Engineer: The starting design is a nanobody against the bacterial DNA repair protein RecO.

Target sequence: MERYDDDALVLSSVDYGESDRLVTLLTREHGKLTAFAAGARKSKRRFAGALEPFMRLRVHIVETRGSTVRLDGTDIVAGFYAAREDLSLIARALYAVELCRELTRDHEPQPELFALLESYLTRLDAKEAGPTSLLAFELSALAHAGLMPRFDSCSLCGGAPGERPRFDQAHGGAVCEPCGVRARESVAVPVALLSGLRALQEGARTPLPPELRARARGLLNVFIAHHLGRRLKSVDFMAQVGLD

Starting nanobody: QVQLQESGGGLVQAGGSLRLSCAASERTISDYNMGWFRQGPGKEREFAAAITSSGGRTYYADSVKGRFTISRDNDKNTVYLQMNSLKPDDTAVYYCAAVPAPDSSILRLILGQNYWGQGTQVTVSS

Predicted starting complex, target first:
Amino acid sequence: MERYDDDALVLSSVDYGESDRLVTLLTREHGKLTAFAAGARKSKRRFAGALEPFMRLRVHIVETRGSTVRLDGTDIVAGFYAAREDLSLIARALYAVELCRELTRDHEPQPELFALLESYLTRLDAKEAGPTSLLAFELSALAHAGLMPRFDSCSLCGGAPGERPRFDQAHGGAVCEPCGVRARESVAVPVALLSGLRALQEGARTPLPPELRARARGLLNVFIAHHLGRRLKSVDFMAQVGLD
Amino acid sequence: QVQLQESGGGLVQAGGSLRLSCAASERTISDYNMGWFRQGPGKEREFAAAITSSGGRTYYADSVKGRFTISRDNDKNTVYLQMNSLKPDDTAVYYCAAVPAPDSSILRLILGQNYWGQGTQVTVSS
Repeated sequence: MERYDDDALVLSSVDYGESDRLVTLLTREHGKLTAFAAGARKSKRRFAGALEPFMRLRVHIVETRGSTVRLDGTDIVAGFYAAREDLSLIARALYAVELCRELTRDHEPQPELFALLESYLTRLDAKEAGPTSLLAFELSALAHAGLMPRFDSCSLCGGAPGERPRFDQAHGGAVCEPCGVRARESVAVPVALLSGLRALQEGARTPLPPELRARARGLLNVFIAHHLGRRLKSVDFMAQVGLD
Repeated sequence: QVQLQESGGGLVQAGGSLRLSCAASERTISDYNMGWFRQGPGKEREFAAAITSSGGRTYYADSVKGRFTISRDNDKNTVYLQMNSLKPDDTAVYYCAAVPAPDSSILRLILGQNYWGQGTQVTVSS
């Protein structure tokens, strides 16, 4: 039996039986965990609303041989309550936690991804997350997962992308026009889009123009779905609240 | 567990109004976050509106904001969806949804982790 405390972000929770919940947590030092929260459905006081998606918690974990992980207690560090009152902010937060859930493996610590997600949620809650901030978050999360799209060179030949570049999610990013004939699913993209996305990868805070943001949203949706093998469910909700 | 029965659907001309009702039984809705979803022809079920168990907050999808109003009457154990300025694109089966939760758990409803009613058809003619 092992007991420990950790910092956590709630990625999801689901009902389990008549009285309990299963909670998926991203922890700073112990990776992604799914923990059994006994009594969470029946008692209004046991976890007091702490088991909602994107709650920031201090968690007390009990691990036993035979693979049972139990959530023994929580302290709320930040609830991000202002974000929960705005559907647009809710949609971005839900997308951020779904992306992190899909990019992480169980029990594999990723403290930099934890810090990235916490920082993004904090900016959403403070209403300081600008219109390009979700794209910047995604590019950083992909980089931590080893899925960094290439924007500054051709993914097939290594040369410059050229004046009529294309993007090919299967080959990992930008391709020059000559190489693009080999990539039937590649799409033509503006040079300015590639340079803007590269700048975001490098930490630029300058917003993309609205037209380029829309193209970037579509490009990353296709890239992420390709590498995960499925479309994120929260993408549809983002569209329903006007964030496409 | 809570049981939900929708009513009030039907045919209506574009620009018209309908009021949907969702009568709950077996449990009181005072401890539930409530919502409405809809499923148009050939589409997946999508969020339309939600109201917290306290009634203090309401949420609307962009496509219905300003035209639809969700409300609750705990004394009648009923939730309503007032639909004004209806458009052909509003044609769908409308489903009532409920999740037991404090106010902060509206996200479970948004995520579709709830009990469902049977649905009621709304058809908006052009």

With residues numbered sequentially along each chain, how does it sit?

Analyst: Every structure and outcome here is a computational prediction, with no assay behind it. In CDR3, L107, I110 and L111 cover a hydrophobic patch made of target P53, F54, I90, L94 and F237, while R108 forms a salt bridge with target D15 and lies against target R21. CDR2's Y59 hydrogen-bonds to the backbone of target R84 and touches target L87 and I90. Binder D31 and R57 pair with target K44 and E85 respectively, and framework F47 and D62 meet the target around Q240.

Engineer: Does changing R to I at position 108 weaken or strengthen the grip?

Analyst: It greatly weakens the predicted grip. No reliable pose emerges, so the new contacts are unknown, but isoleucine cannot replace the salt bridge to target D15.

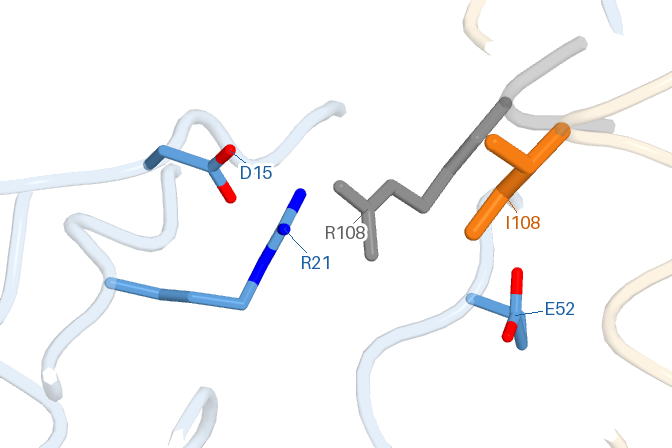
R to I at binder position 108, with the old side chain gray, the new one orange, and target D15, R21 and E52 blue. Throughout, dashed lines are the polar contacts of just the one model drawn; the text follows the consensus of the predictions, so the two can differ.

Engineer: Claim: I to E at position 110 improves on the parent, the best design so far. Agree or disagree?

Analyst: Disagree; predicted binding is far worse, with no dependable pose. Isoleucine rests against target F237, and burying a charge on that oily surface is probably costly.

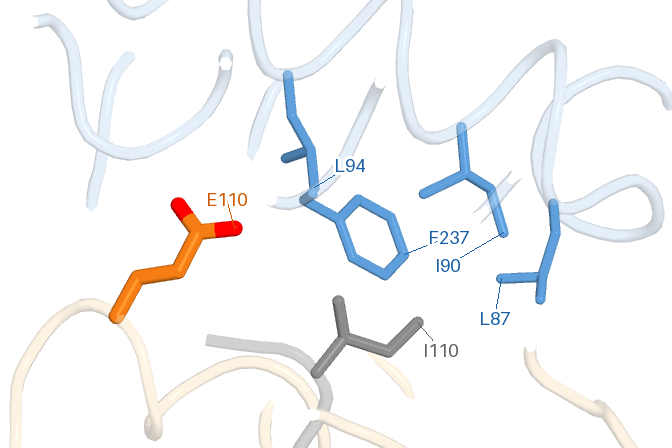
I to E at position 110, laid onto the parent's pose, with target L87, I90, L94 and F237.

Engineer: Identify the impact of R to L at position 108.

Analyst: Predicted binding strength drops sharply, and the pose is again uncertain. Like isoleucine, leucine offers nonpolar bulk where arginine offers a charge to target D15.

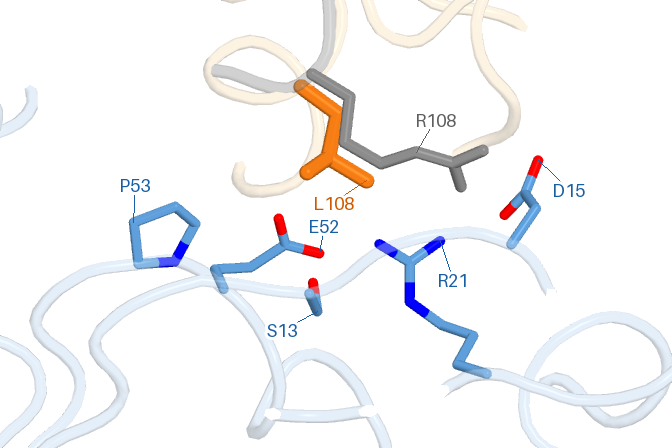
R to L at position 108, with target S13, D15, R21, E52 and P53.

Engineer: Does S to H at position 104 loosen or tighten the hold?

Analyst: Neither; the modelled hold is essentially unchanged. Serine grazes target G49 and E52, whereas histidine settles against target G49 and Y81, and binder F47 picks up target L87. The extra contact brings no clear gain, so the parent stays.

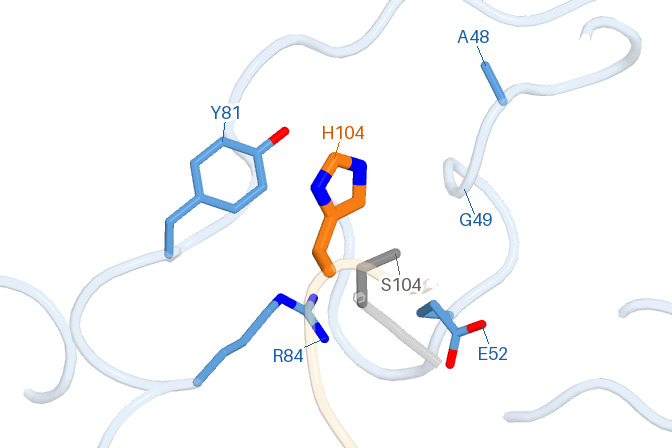
S to H at position 104, with target A48, G49, E52, Y81 and R84.

Engineer: Claim: Q to W at position 113 makes a better binder.

Analyst: Disagree; it is predicted to bind far worse and finds no convincing pose. Glutamine only brushes target S13, V14 and R21, but a large ring may fit this polar edge poorly.

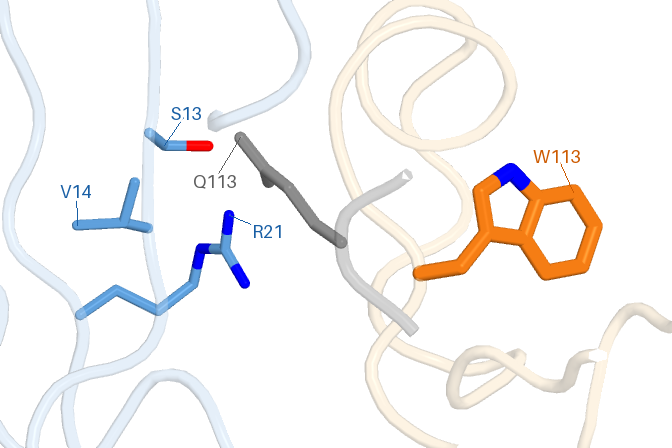
Q to W at position 113, laid onto the parent's pose, with target S13, V14 and R21.

Engineer: What does Y to M at position 59 do to binding strength?

Analyst: Computed strength decreases. Methionine keeps target L87 and I90 and adds E85, while binder F47 reaches target L87. However, tyrosine's hydrogen bond to the backbone of target R84 disappears, which probably outweighs the added packing.

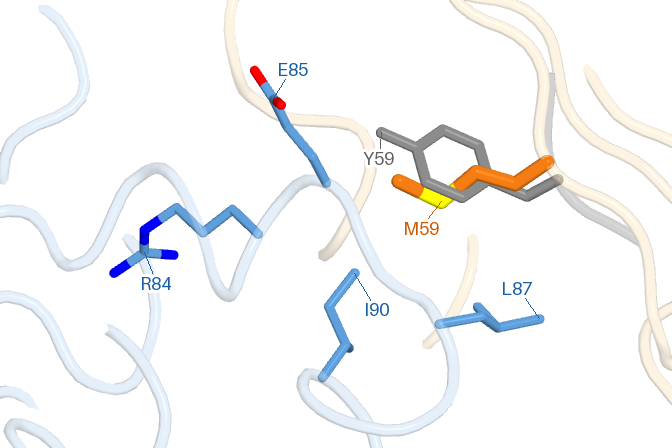
Y to M at position 59, with target R84, E85, L87 and I90.

Engineer: Does Q to V at position 113 weaken or strengthen the grip?

Analyst: It weakens the predicted grip greatly. Valine loses glutamine's light touch on the target, and binder R108 no longer lies against target R21, although binder F47 gains target L87. With both a large and a small replacement faring poorly, glutamine's polar tip may be what matters.

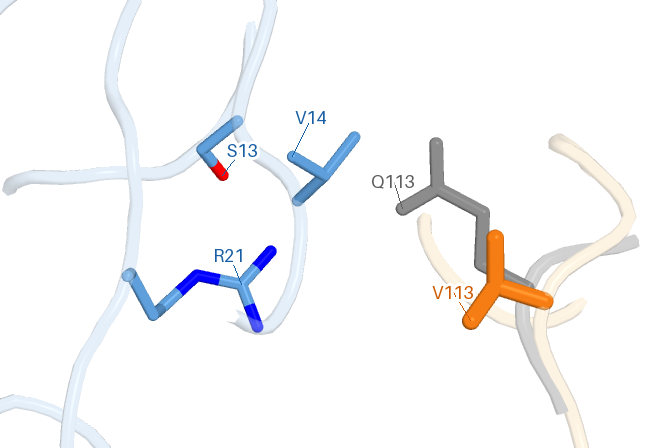
Q to V at position 113, with target S13, V14 and R21.

Engineer: Claim: I to Y at position 110 beats the parent.

Analyst: Disagree; modelled binding is worse. Tyrosine keeps target F237 and adds L87 and I90, and binder F47 also meets target L87. But binder L107 leaves target P53, and binder D62 loses its backbone hydrogen bond to target Q240. The ring may be crowding its neighbours.

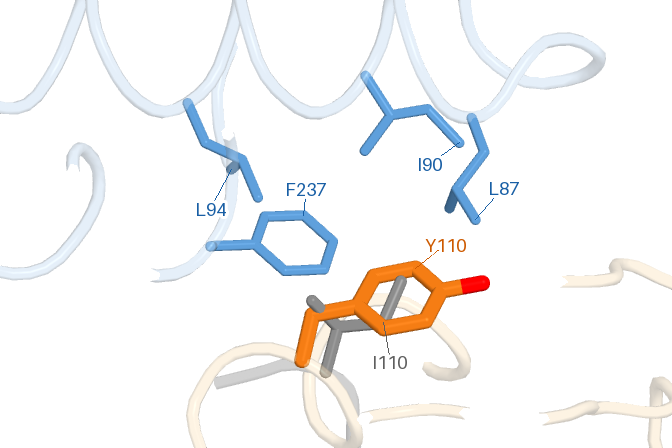
I to Y at position 110, with target L87, I90, L94 and F237.

Engineer: Identify the impact of R to S at position 108.

Analyst: Predicted strength decreases, though less than with isoleucine or leucine. Serine makes no lasting contact, giving up target D15 and R21. Binder Y59 loses its hydrogen bond and binder L107 leaves target I90, while binder D103 gains target K44. All three replacements remove the positive charge, a likely shared cause.

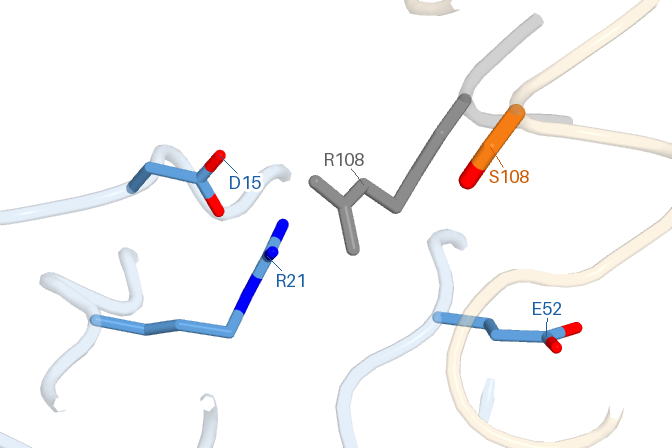
R to S at position 108, with target D15, R21 and E52.

Engineer: Does Y to Q at position 115 loosen or tighten the hold?

Analyst: It loosens the computed hold. Tyrosine just skims target R41, and glutamine makes no consistent contact. So small a difference does not really explain the decline.

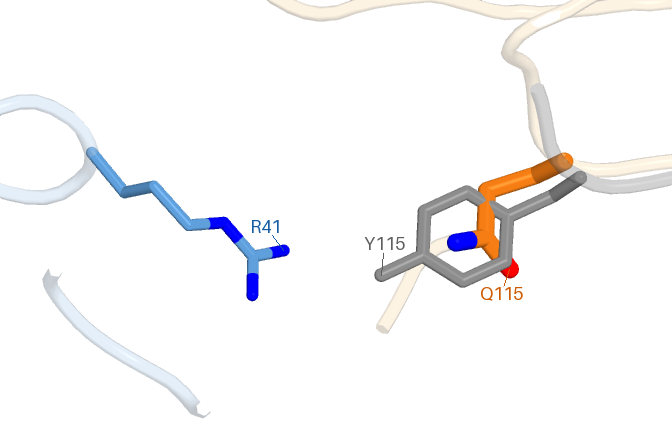
Y to Q at position 115, with target R41.

Engineer: Claim: S to R at position 105 gives a better binder.

Analyst: Agree, it is predicted to bind better, and it becomes the parent. Serine hardly reaches target E52. Arginine lies against it and hydrogen-bonds to the backbone of target S43. A long, positive hydrogen-bond donor plausibly suits this loop region, with its acidic side chain and accessible backbone.

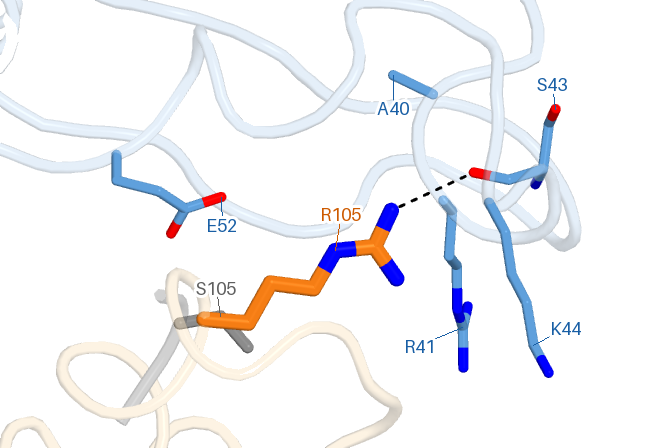
S to R at position 105, with target A40, R41, S43, K44 and E52.

Engineer: What is the effect of R to N at position 105 in this new parent?

Analyst: Predicted strength falls steeply. Asparagine loses the bond to target S43 and only grazes target E52. Binder D31 also loses its salt bridge, binder F47 leaves target F237, and binder Y59 leaves target I90. Serine and asparagine are both polar, so arginine's advantage probably lies in reach and charge.

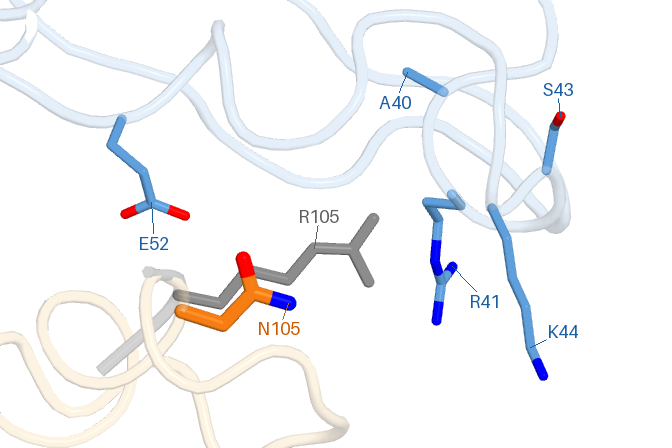
R to N at position 105, with target A40, R41, S43, K44 and E52.

Engineer: Does I to L at position 110 weaken or strengthen the grip?

Analyst: It strengthens the predicted grip, and this design, carrying R105 and L110, becomes the parent. Leucine keeps target F237 and adds L94, even as binder D62 lets go of target Q240, V241 and G242. Branching farther from the backbone apparently fits the patch better, without glutamate's charge or tyrosine's bulk.

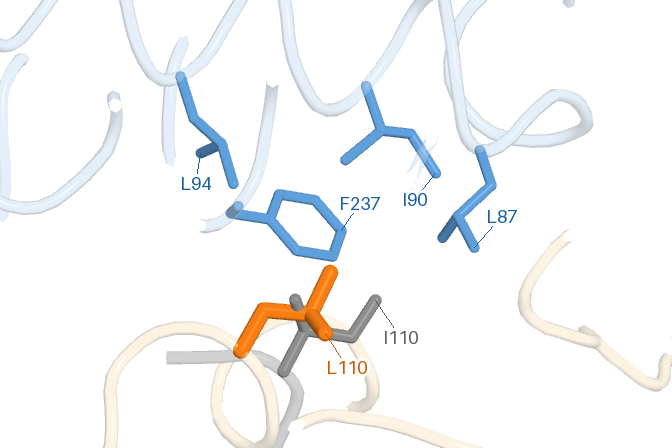
I to L at position 110, with target L87, I90, L94 and F237.

Engineer: Claim: Q to L at position 113 improves on that parent.

Analyst: Disagree; computed binding is far worse. In this parent, glutamine hydrogen-bonds to target R21 and the backbone of target S13. Leucine merely brushes that serine, and binder L111 loses target P53. Binder D62 regains its bond to target Q240 and binder R105 forms a salt bridge with target E52, but neither compensates. Glutamine's amide is probably what all three replacements lack.

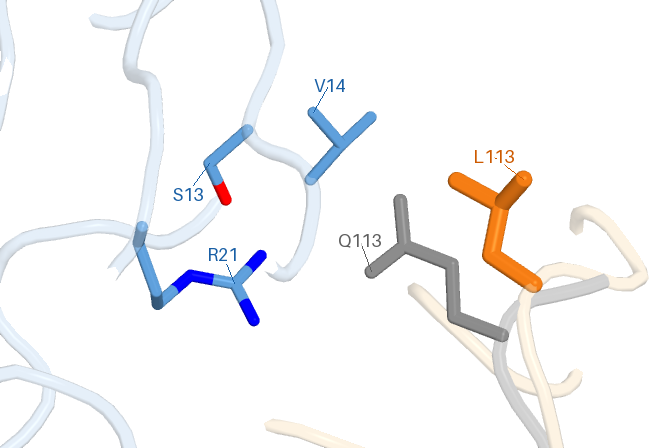
Q to L at position 113, with target S13, V14 and R21.

Engineer: Identify the impact of S to T at position 104.

Analyst: Modelled strength decreases. Both residues skim target G49 and E52, and threonine also grazes target Y81. These contacts leave the loss unexplained, especially as the larger histidine is tolerated in the starting design.

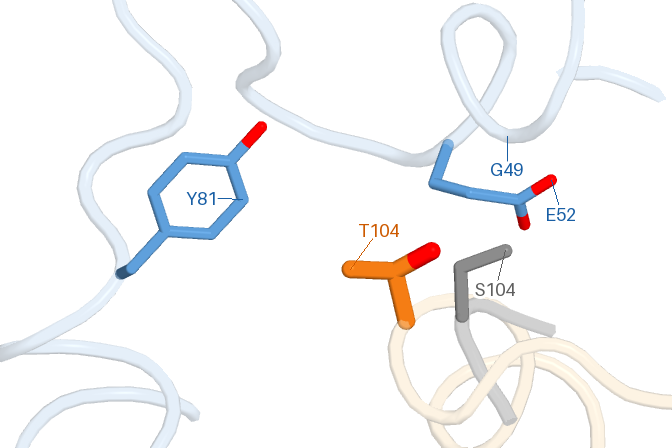
S to T at position 104, with target G49, E52 and Y81.

Engineer: Does L to F at position 111 loosen or tighten the hold?

Analyst: It loosens the predicted hold greatly. Phenylalanine touches target P53 and L94 just as leucine does, and binder D62 recovers target Q240 and V241. However, binder L110 loses target L94, suggesting that the ring disturbs its neighbour's fit.

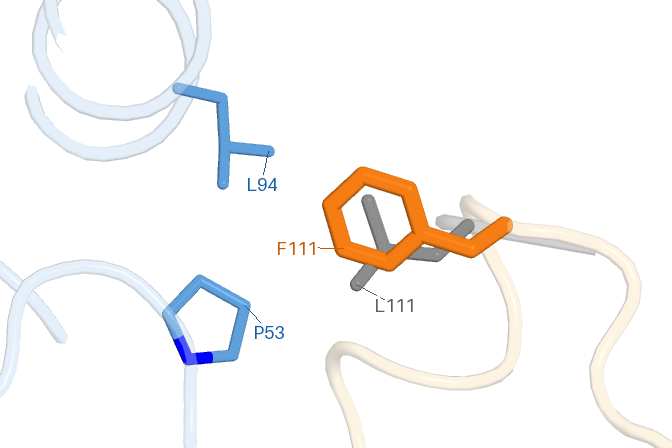
L to F at position 111, with target P53 and L94.

Engineer: Which design is best overall?

Analyst: The one combining S to R at position 105 with I to L at position 110. It is predicted to bind far better than the start, with a confidently modelled interface.

Final nanobody: QVQLQESGGGLVQAGGSLRLSCAASERTISDYNMGWFRQGPGKEREFAAAITSSGGRTYYADSVKGRFTISRDNDKNTVYLQMNSLKPDDTAVYYCAAVPAPDSRILRLLLGQNYWGQGTQVTVSS

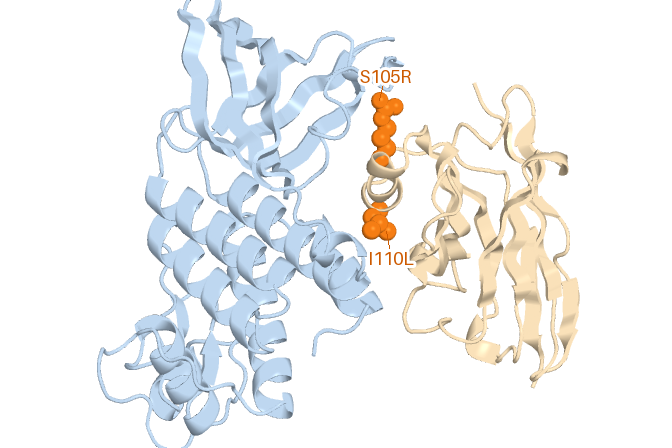
The whole final complex, with the target pale blue, the binder pale orange, and side chains that differ from the start as orange spheres.

Engineer: What does this target want from a binder?

Analyst: The predictions favor a snug aliphatic core with polar anchors around it. Binder L107 covers target F54 and I90, while L110 and L111 share target L94. Around them, the binder's R105 hydrogen-bonds to the backbone of target A40 and S43, its R108 pairs with target E52 in the final model, rather than the initial D15, and its Q113 bonds to target S13 and R21. Binder Y59 supplies both packing and a hydrogen bond. Binder D31, F47 and R57 keep their contacts, though their importance is untested.

The predictions disfavor aromatic rings at binder positions 110 and 111, an acid at 110, short side chains at 105, loss of arginine at 108 and hydrophobic residues at 113. They also favor keeping the binder's Y59 and Y115, and avoiding threonine at 104. Added contact helps little when it comes at the expense of a hydrogen bond or a neighbour's packing.